The target is a PDC sensor domain-containing protein from Bacillaceae.

Target sequence: MVATPLKRAILEEQINQRLRSIAVVTAAIIPAEEVISLQKNMNRQTSYSQKLKQKLTMIQEKEGVIEWVFIFIMTEDGRLIHLVADKGFVIEPGEEYMGPPEMVNVAYQAFNGKASVTPIYEDRYGEWKTSFAPIIDDDGNIVAIVGCDYSKAYFNSEMQRLRKQLNIHV

Starting minibinder: MTEEEKEEKEDEKDDEIFFGKGNLEKAVKKVIKFVLKQGLTNLEEVLSVAAIFSRRFKRKFKKKYLSL

Structure prediction before any mutation:
Amino acid sequence: MVATPLKRAILEEQINQRLRSIAVVTAAIIPAEEVISLQKNMNRQTSYSQKLKQKLTMIQEKEGVIEWVFIFIMTEDGRLIHLVADKGFVIEPGEEYMGPPEMVNVAYQAFNGKASVTPIYEDRYGEWKTSFAPIIDDDGNIVAIVGCDYSKAYFNSEMQRLRKQLNIHV
Amino acid sequence: MTEEEKEEKEDEKDDEIFFGKGNLEKAVKKVIKFVLKQGLTNLEEVLSVAAIFSRRFKRKFKKKYLSL
Repeated sequence: MVATPLKRAILEEQINQRLRSIAVVTAAIIPAEEVISLQKNMNRQTSYSQKLKQKLTMIQEKEGVIEWVFIFIMTEDGRLIHLVADKGFVIEPGEEYMGPPEMVNVAYQAFNGKASVTPIYEDRYGEWKTSFAPIIDDDGNIVAIVGCDYSKAYFNSEMQRLRKQLNIHV
Repeated sequence: MTEEEKEEKEDEKDDEIFFGKGNLEKAVKKVIKFVLKQGLTNLEEVLSVAAIFSRRFKRKFKKKYLSL
């Protein structure tokens, strides 16, 4: 049984809503002051780096289907910079993320205050669907964004599962 | 120790890592405010995500959210 284009879009939005919600809740619990302090010293071995890494790692491990959970900051000229990630995602703090427009433009929505989800895209790390959500300080300033990855493989598997559920209940 | 007591103890440990000791209620209020600001209105989905943190967080989140 093959879902119509409209039914595919509806099922994809169900997957998107879950992934977006994970990023939103994660971003809300991350103290902005820890992010700000880490930006001033992007060293993996600071106490703030280790505390944030522990939180991101626990989220990744508890969700299980999220491949990576990470935090980006943005430069004034719009470059995305790796700040910290769960222990399974090896990044260099301060390294620029280089990725396709369909991902980067979606990340910019979170830096403008709106949690967002990408289509499936490819970068040097693999093939992903990513959600982003802003980390906001007490004054309402966006200081960074959380990102959460579903692999393309997980996305395809989940789409297939949802299609089967739709066919059974129809 | 029963399986239920092990799970409650793990939830309390997780709460301390995520929110800090004694801060669960404050964290629930902060997350609800943020979730609503982001326009997330599907309660079942938000509760399922809240459970990632702990069952205690999910329970308190649900109770507070429904009281709005």

All structures and binding outcomes here are computed predictions, not measurements.

Round 1. Each round mutates the template, the best binder so far. Binder A27, in helix 2, has no steady target contact. Is A27Y predicted to improve or weaken binding?

Prediction: A large improvement, and A27Y enters the template. The tyrosine packs on target I29, and binder F53 gains a backbone hydrogen bond to target K62. The ring probably covers hydrophobic surface that alanine cannot reach.

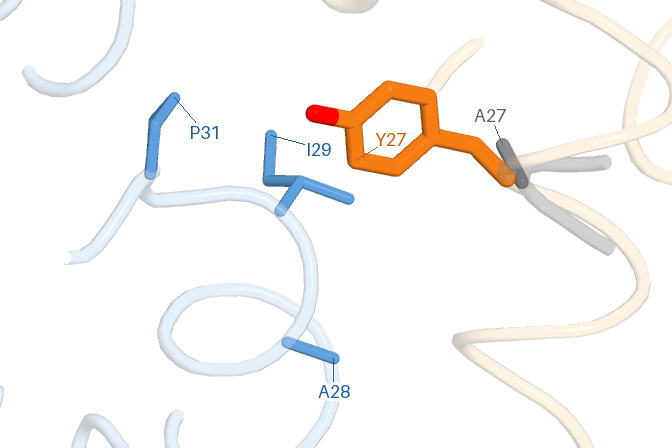
A27Y near target A28, I29 and P31, with the old side chain gray, the new one orange and target residues blue. Throughout, dashed lines are the polar contacts of just the one model drawn; only those that persist from model to model count as bonds in the text.

Round 2. Binder F18, in helix 1, packs on target I29, K55, M58, I59 and K62. Could F18E cost some predicted grip?

Prediction: Yes, the grip loosens greatly, so the template stays. Glutamate only grazes target K62, and neighboring binder D14 and I17 lose contacts. A charge seems ill suited to this largely hydrophobic patch.

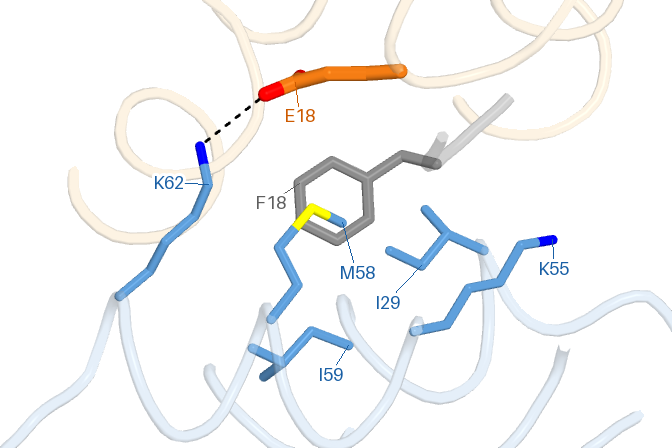
F18E with target I29, K55, M58, I59 and K62.

Round 3. Binder loop residue N42 has no steady contact, while F53, in helix 3, packs on target V25, I29 and I59. After N42M and F53L, does predicted binding go down?

Prediction: Yes, steeply, and neither is kept. Methionine reaches target R20, S21 and V24, but leucine packs only on K62. Vacating the ring's hydrophobic site may outweigh the new contacts, though neither mutation is tested alone.

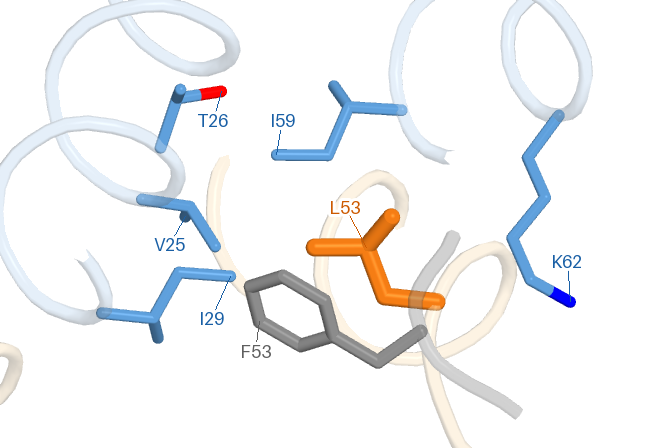
F53L with target V25, I29, I59 and K62.

Round 4. F53Y adds a hydroxyl to that same binder ring, which rests on target V25, I29 and I59. Does it sacrifice predicted binding strength?

Prediction: No, strength is about the same, and the template keeps F53. Tyrosine preserves the packing and hydrogen-bonds to target T26, but the bond to target K62 disappears. The polar gain and loss may cancel.

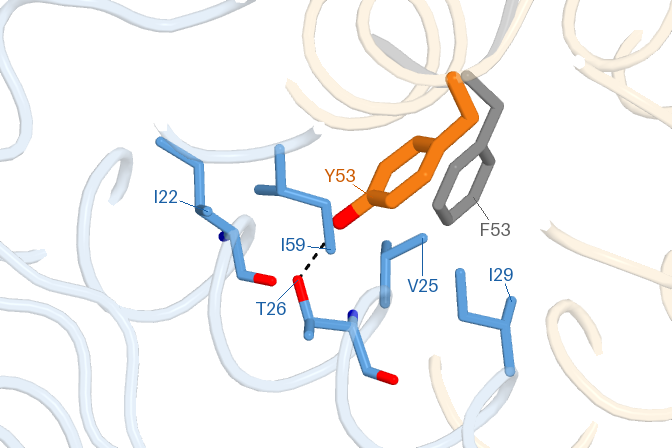
F53Y with target V25, T26, I29 and I59.

Round 5. Binder F34, in helix 2, packs on target V24, A28, P134 and I136; binder I52, in helix 3, touches target I22, I59 and E63. Is F34Y with I52L predicted to improve on the template?

Prediction: No, it is roughly equal and is not adopted. Tyrosine packs on target A27, A28 and I136 and hydrogen-bonds to the I136 backbone, while leucine contacts K62 and E63. These conservative substitutions seem to trade contacts evenly.

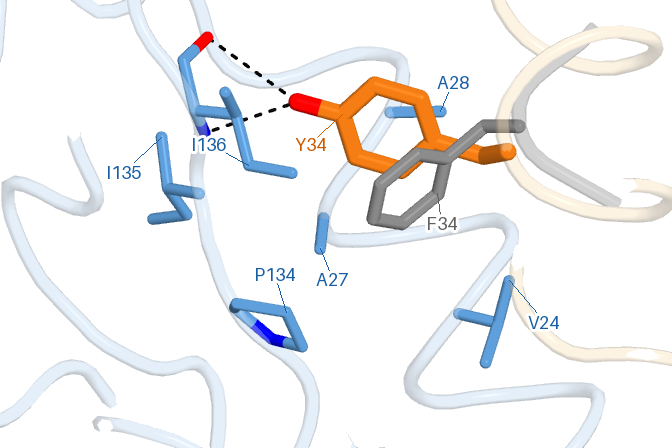
F34Y with target V24, A27, A28, P134 and I136.

Round 6. In binder helix 1, I17 rests on target Q54 and M58, and F19 on target I29. Do I17P and F19I make the modelled association less stable?

Prediction: Yes, much less stable, and both are dropped. Proline retains only target M58, isoleucine hardly reaches I29, and binder D14 loses its salt bridge. Proline lacks a backbone NH and may distort the helix, though losing the ring could also matter.

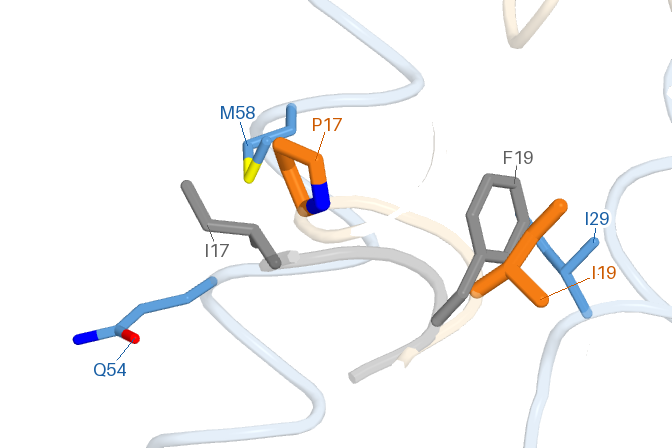
I17P and F19I with target I29, Q54 and M58.

Round 7. Binder Q38, in helix 2, packs on target V24 and A115 and hydrogen-bonds to the G113 and A115 backbone. Binder I52 touches target I22, I59 and E63. Is Q38E with I52K a predicted improvement or regression?

Prediction: A large regression, leaving the template unchanged. Glutamate keeps only the bond to target A115. Lysine forms a salt bridge with target E63 but lies near the like-charged R18. Either new charge could be responsible.

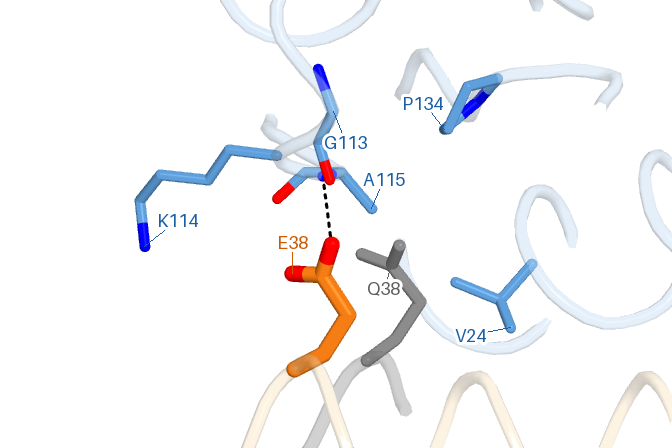
Q38E with target V24, G113, K114 and A115.

Round 8. Q38E now comes alone, replacing the binder amide that bonds to target G113 and A115. Could it loosen the predicted grip?

Prediction: Yes, greatly, so Q38 stays. Glutamate only skims the target's G113–A115 loop. Glutamine can donate hydrogen bonds to backbone carbonyls and glutamate cannot, which likely explains why this mutation suffices to do harm.

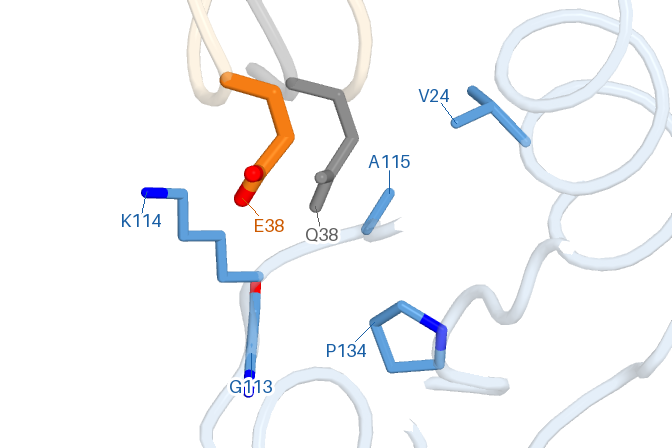
Q38E with target G113, K114, A115 and P134.

Round 9. Binder D14, in helix 1, packs on target M58 and forms a salt bridge with K62; binder F18 covers the adjacent hydrophobic patch. Does predicted binding fall with D14L and F18Q?

Prediction: Yes, sharply, and the template stands. Leucine makes no steady contact, glutamine retains only target M58, and binder I17 comes away. Removing both charge pair and ring probably unseats helix 1.

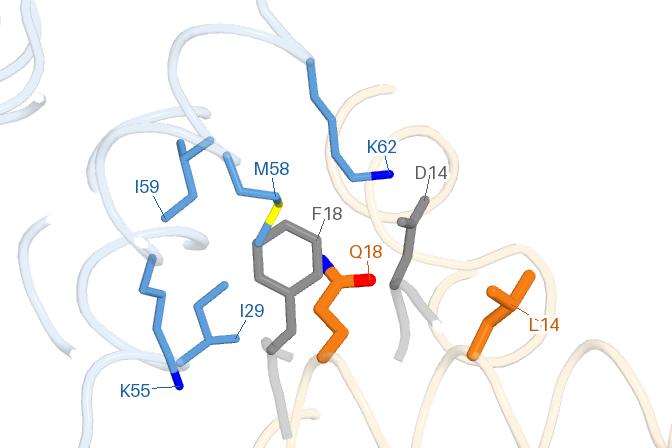
F18Q and D14L with target K55, M58, I59 and K62.

Round 10. Binder F18 and Y27 both touch target I29, and F18 also spans target K55, M58, I59 and K62. Do F18V and Y27S sacrifice predicted strength?

Prediction: Yes, a great deal, so both rings stay. Valine holds only target M58 and K62, and serine scarcely meets I29. Both seem too short to replace the aromatic packing.

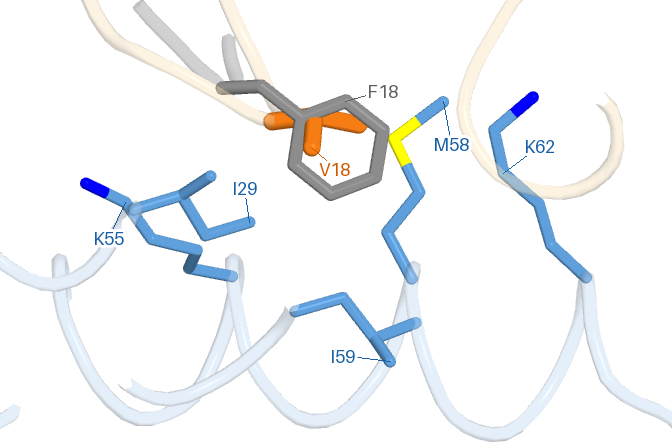
F18V with target I29, M58, I59 and K62.

Round 11. D14E lengthens the binder acid that contacts target M58 and K62. Is it predicted to improve on the template?

Prediction: No, it is a step backward and is discarded. Glutamate keeps both the packing and the salt bridge, while the backbone bond to target K62 passes from binder F53 to I52. The contacts do not explain the decline.

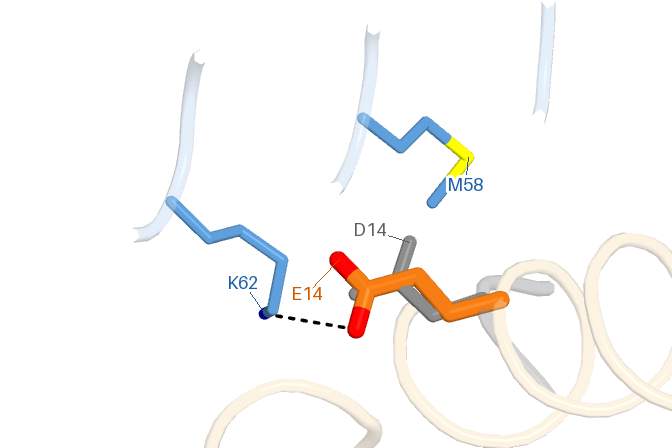
D14E with target M58 and K62.

Round 12. Binder loop residue L40 packs on target S21 and V24, and S48, in helix 3, hydrogen-bonds to target R18. Do L40K and S48Q destabilize the modelled association?

Prediction: Yes, severely, and neither carries forward. Lysine swaps the packing for a backbone hydrogen bond to target Q17, glutamine only brushes R18, and helix 1 sheds contacts. A positive charge may fit poorly near target R20, though the effects cannot be separated.

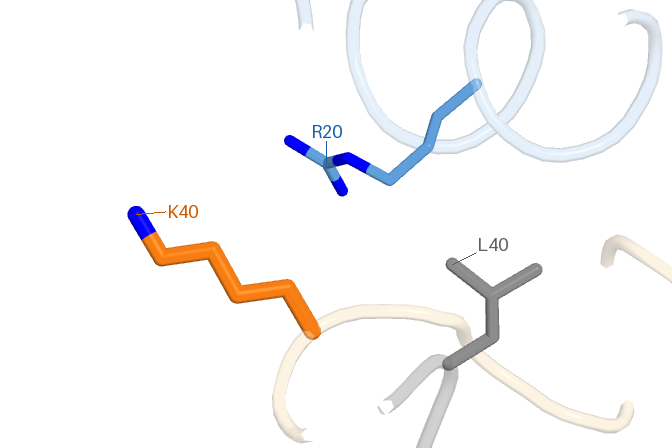
L40K near target R20, with the old binder overlaid on the new pose.

Round 13. In binder helix 3, E45 forms a salt bridge with target R18, and V49 packs on target S21, I22 and V25. Do E45D and V49A improve or worsen predicted binding?

Prediction: They improve it, and both join the template. Aspartate packs on target R18 without the salt bridge, alanine keeps valine's partners, and binder Q38 and L40 gain contact with target R20. Shorter side chains may let the binder settle closer, but neither earns the credit alone.

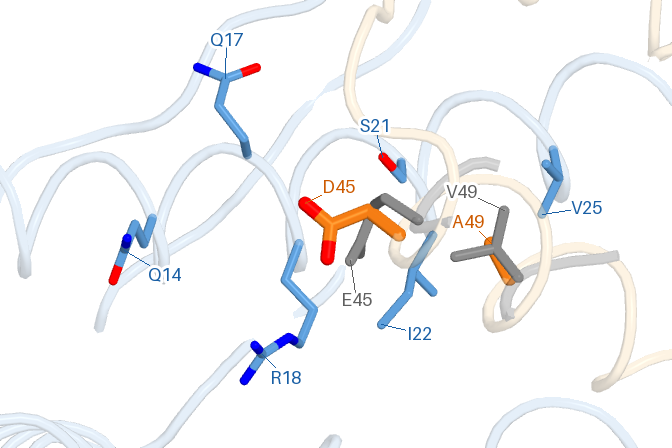
V49A and E45D with target R18, S21, I22 and V25.

Round 14. In binder helix 3, V46 grazes target S21, and F53 sits on target V25, I29 and I59. Could V46I and F53W weaken the predicted grip?

Prediction: Yes, greatly, and the template holds. Isoleucine finds no steady partner, while tryptophan packs only on target V25. The larger ring may not fit this site.

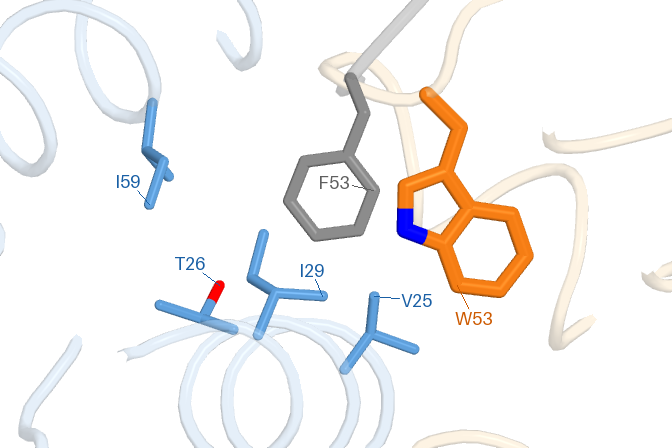
F53W with target V25, T26, I29 and I59.

Round 15. In this template, binder F18 packs on target K55, M58, I59 and K62, and Y27 on target I29. Does predicted binding drop after F18V and Y27K?

Prediction: Yes, it drops far, and neither is retained. Valine touches only target M58, and lysine has no steady contact. As in round 10, lost aromatic packing is the likely cause.

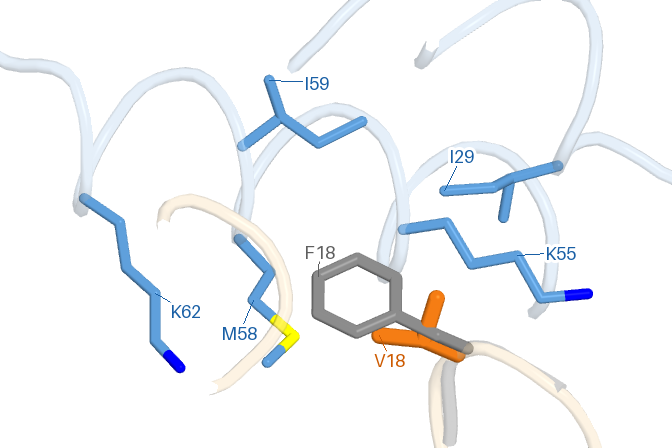
F18V with target K55, M58, I59 and K62.

Round 16. Binder F19 touches target I29, as does F53, which also reaches target V25 and I59. Do F19M and F53W sacrifice predicted strength?

Prediction: Yes, heavily, so the template is unchanged. Methionine makes no steady contact; tryptophan keeps target I29 and the backbone bond to K62 but loses V25 and I59. Its bulk is again suspect, though it is never tested alone.

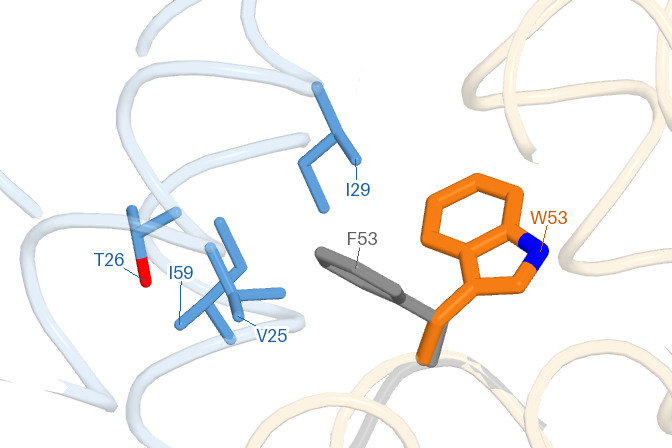
F53W with target V25, I29 and I59.

The best design, from round 13, carries A27Y, E45D and V49A. It is predicted to bind far better than the start, with a confidently modelled interface.

Final sequence: MTEEEKEEKEDEKDDEIFFGKGNLEKYVKKVIKFVLKQGLTNLEDVLSAAAIFSRRFKRKFKKKYLSL

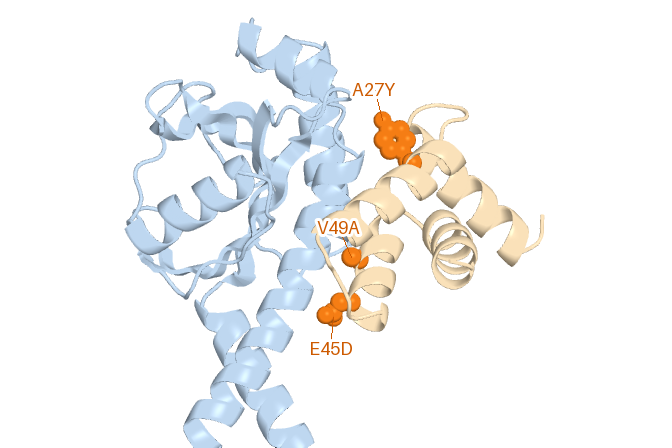
The final complex, with the target pale blue, the binder pale orange and the mutated side chains as orange spheres.

The predictions favor aromatic rings over the target's hydrophobic surface: binder F18 against target M58 and I59, Y27 and F19 against I29, F53 against V25, I29 and I59, and F34 against A28 and I136. Tyrosine is tolerated at binder position 53 and, alongside I52L, at 34. Binder I17, L40 and I52 add aliphatic packing.

Among polar contacts, the predictions favor binder Q38 bonding to the target's G113–A115 backbone, and aspartate over glutamate at binder position 14, opposite target K62. Along the target's R18–V25 stretch, they favor the compact binder pair D45 and A49.

They argue against glutamate at binder positions 18 and 38. With less certainty, since these come in pairs, they also disfavor small or polar replacements for the rings at 18 and 27, losing the ring at 19, leucine or tryptophan at 53, proline at 17, and lysine at 40 or 52.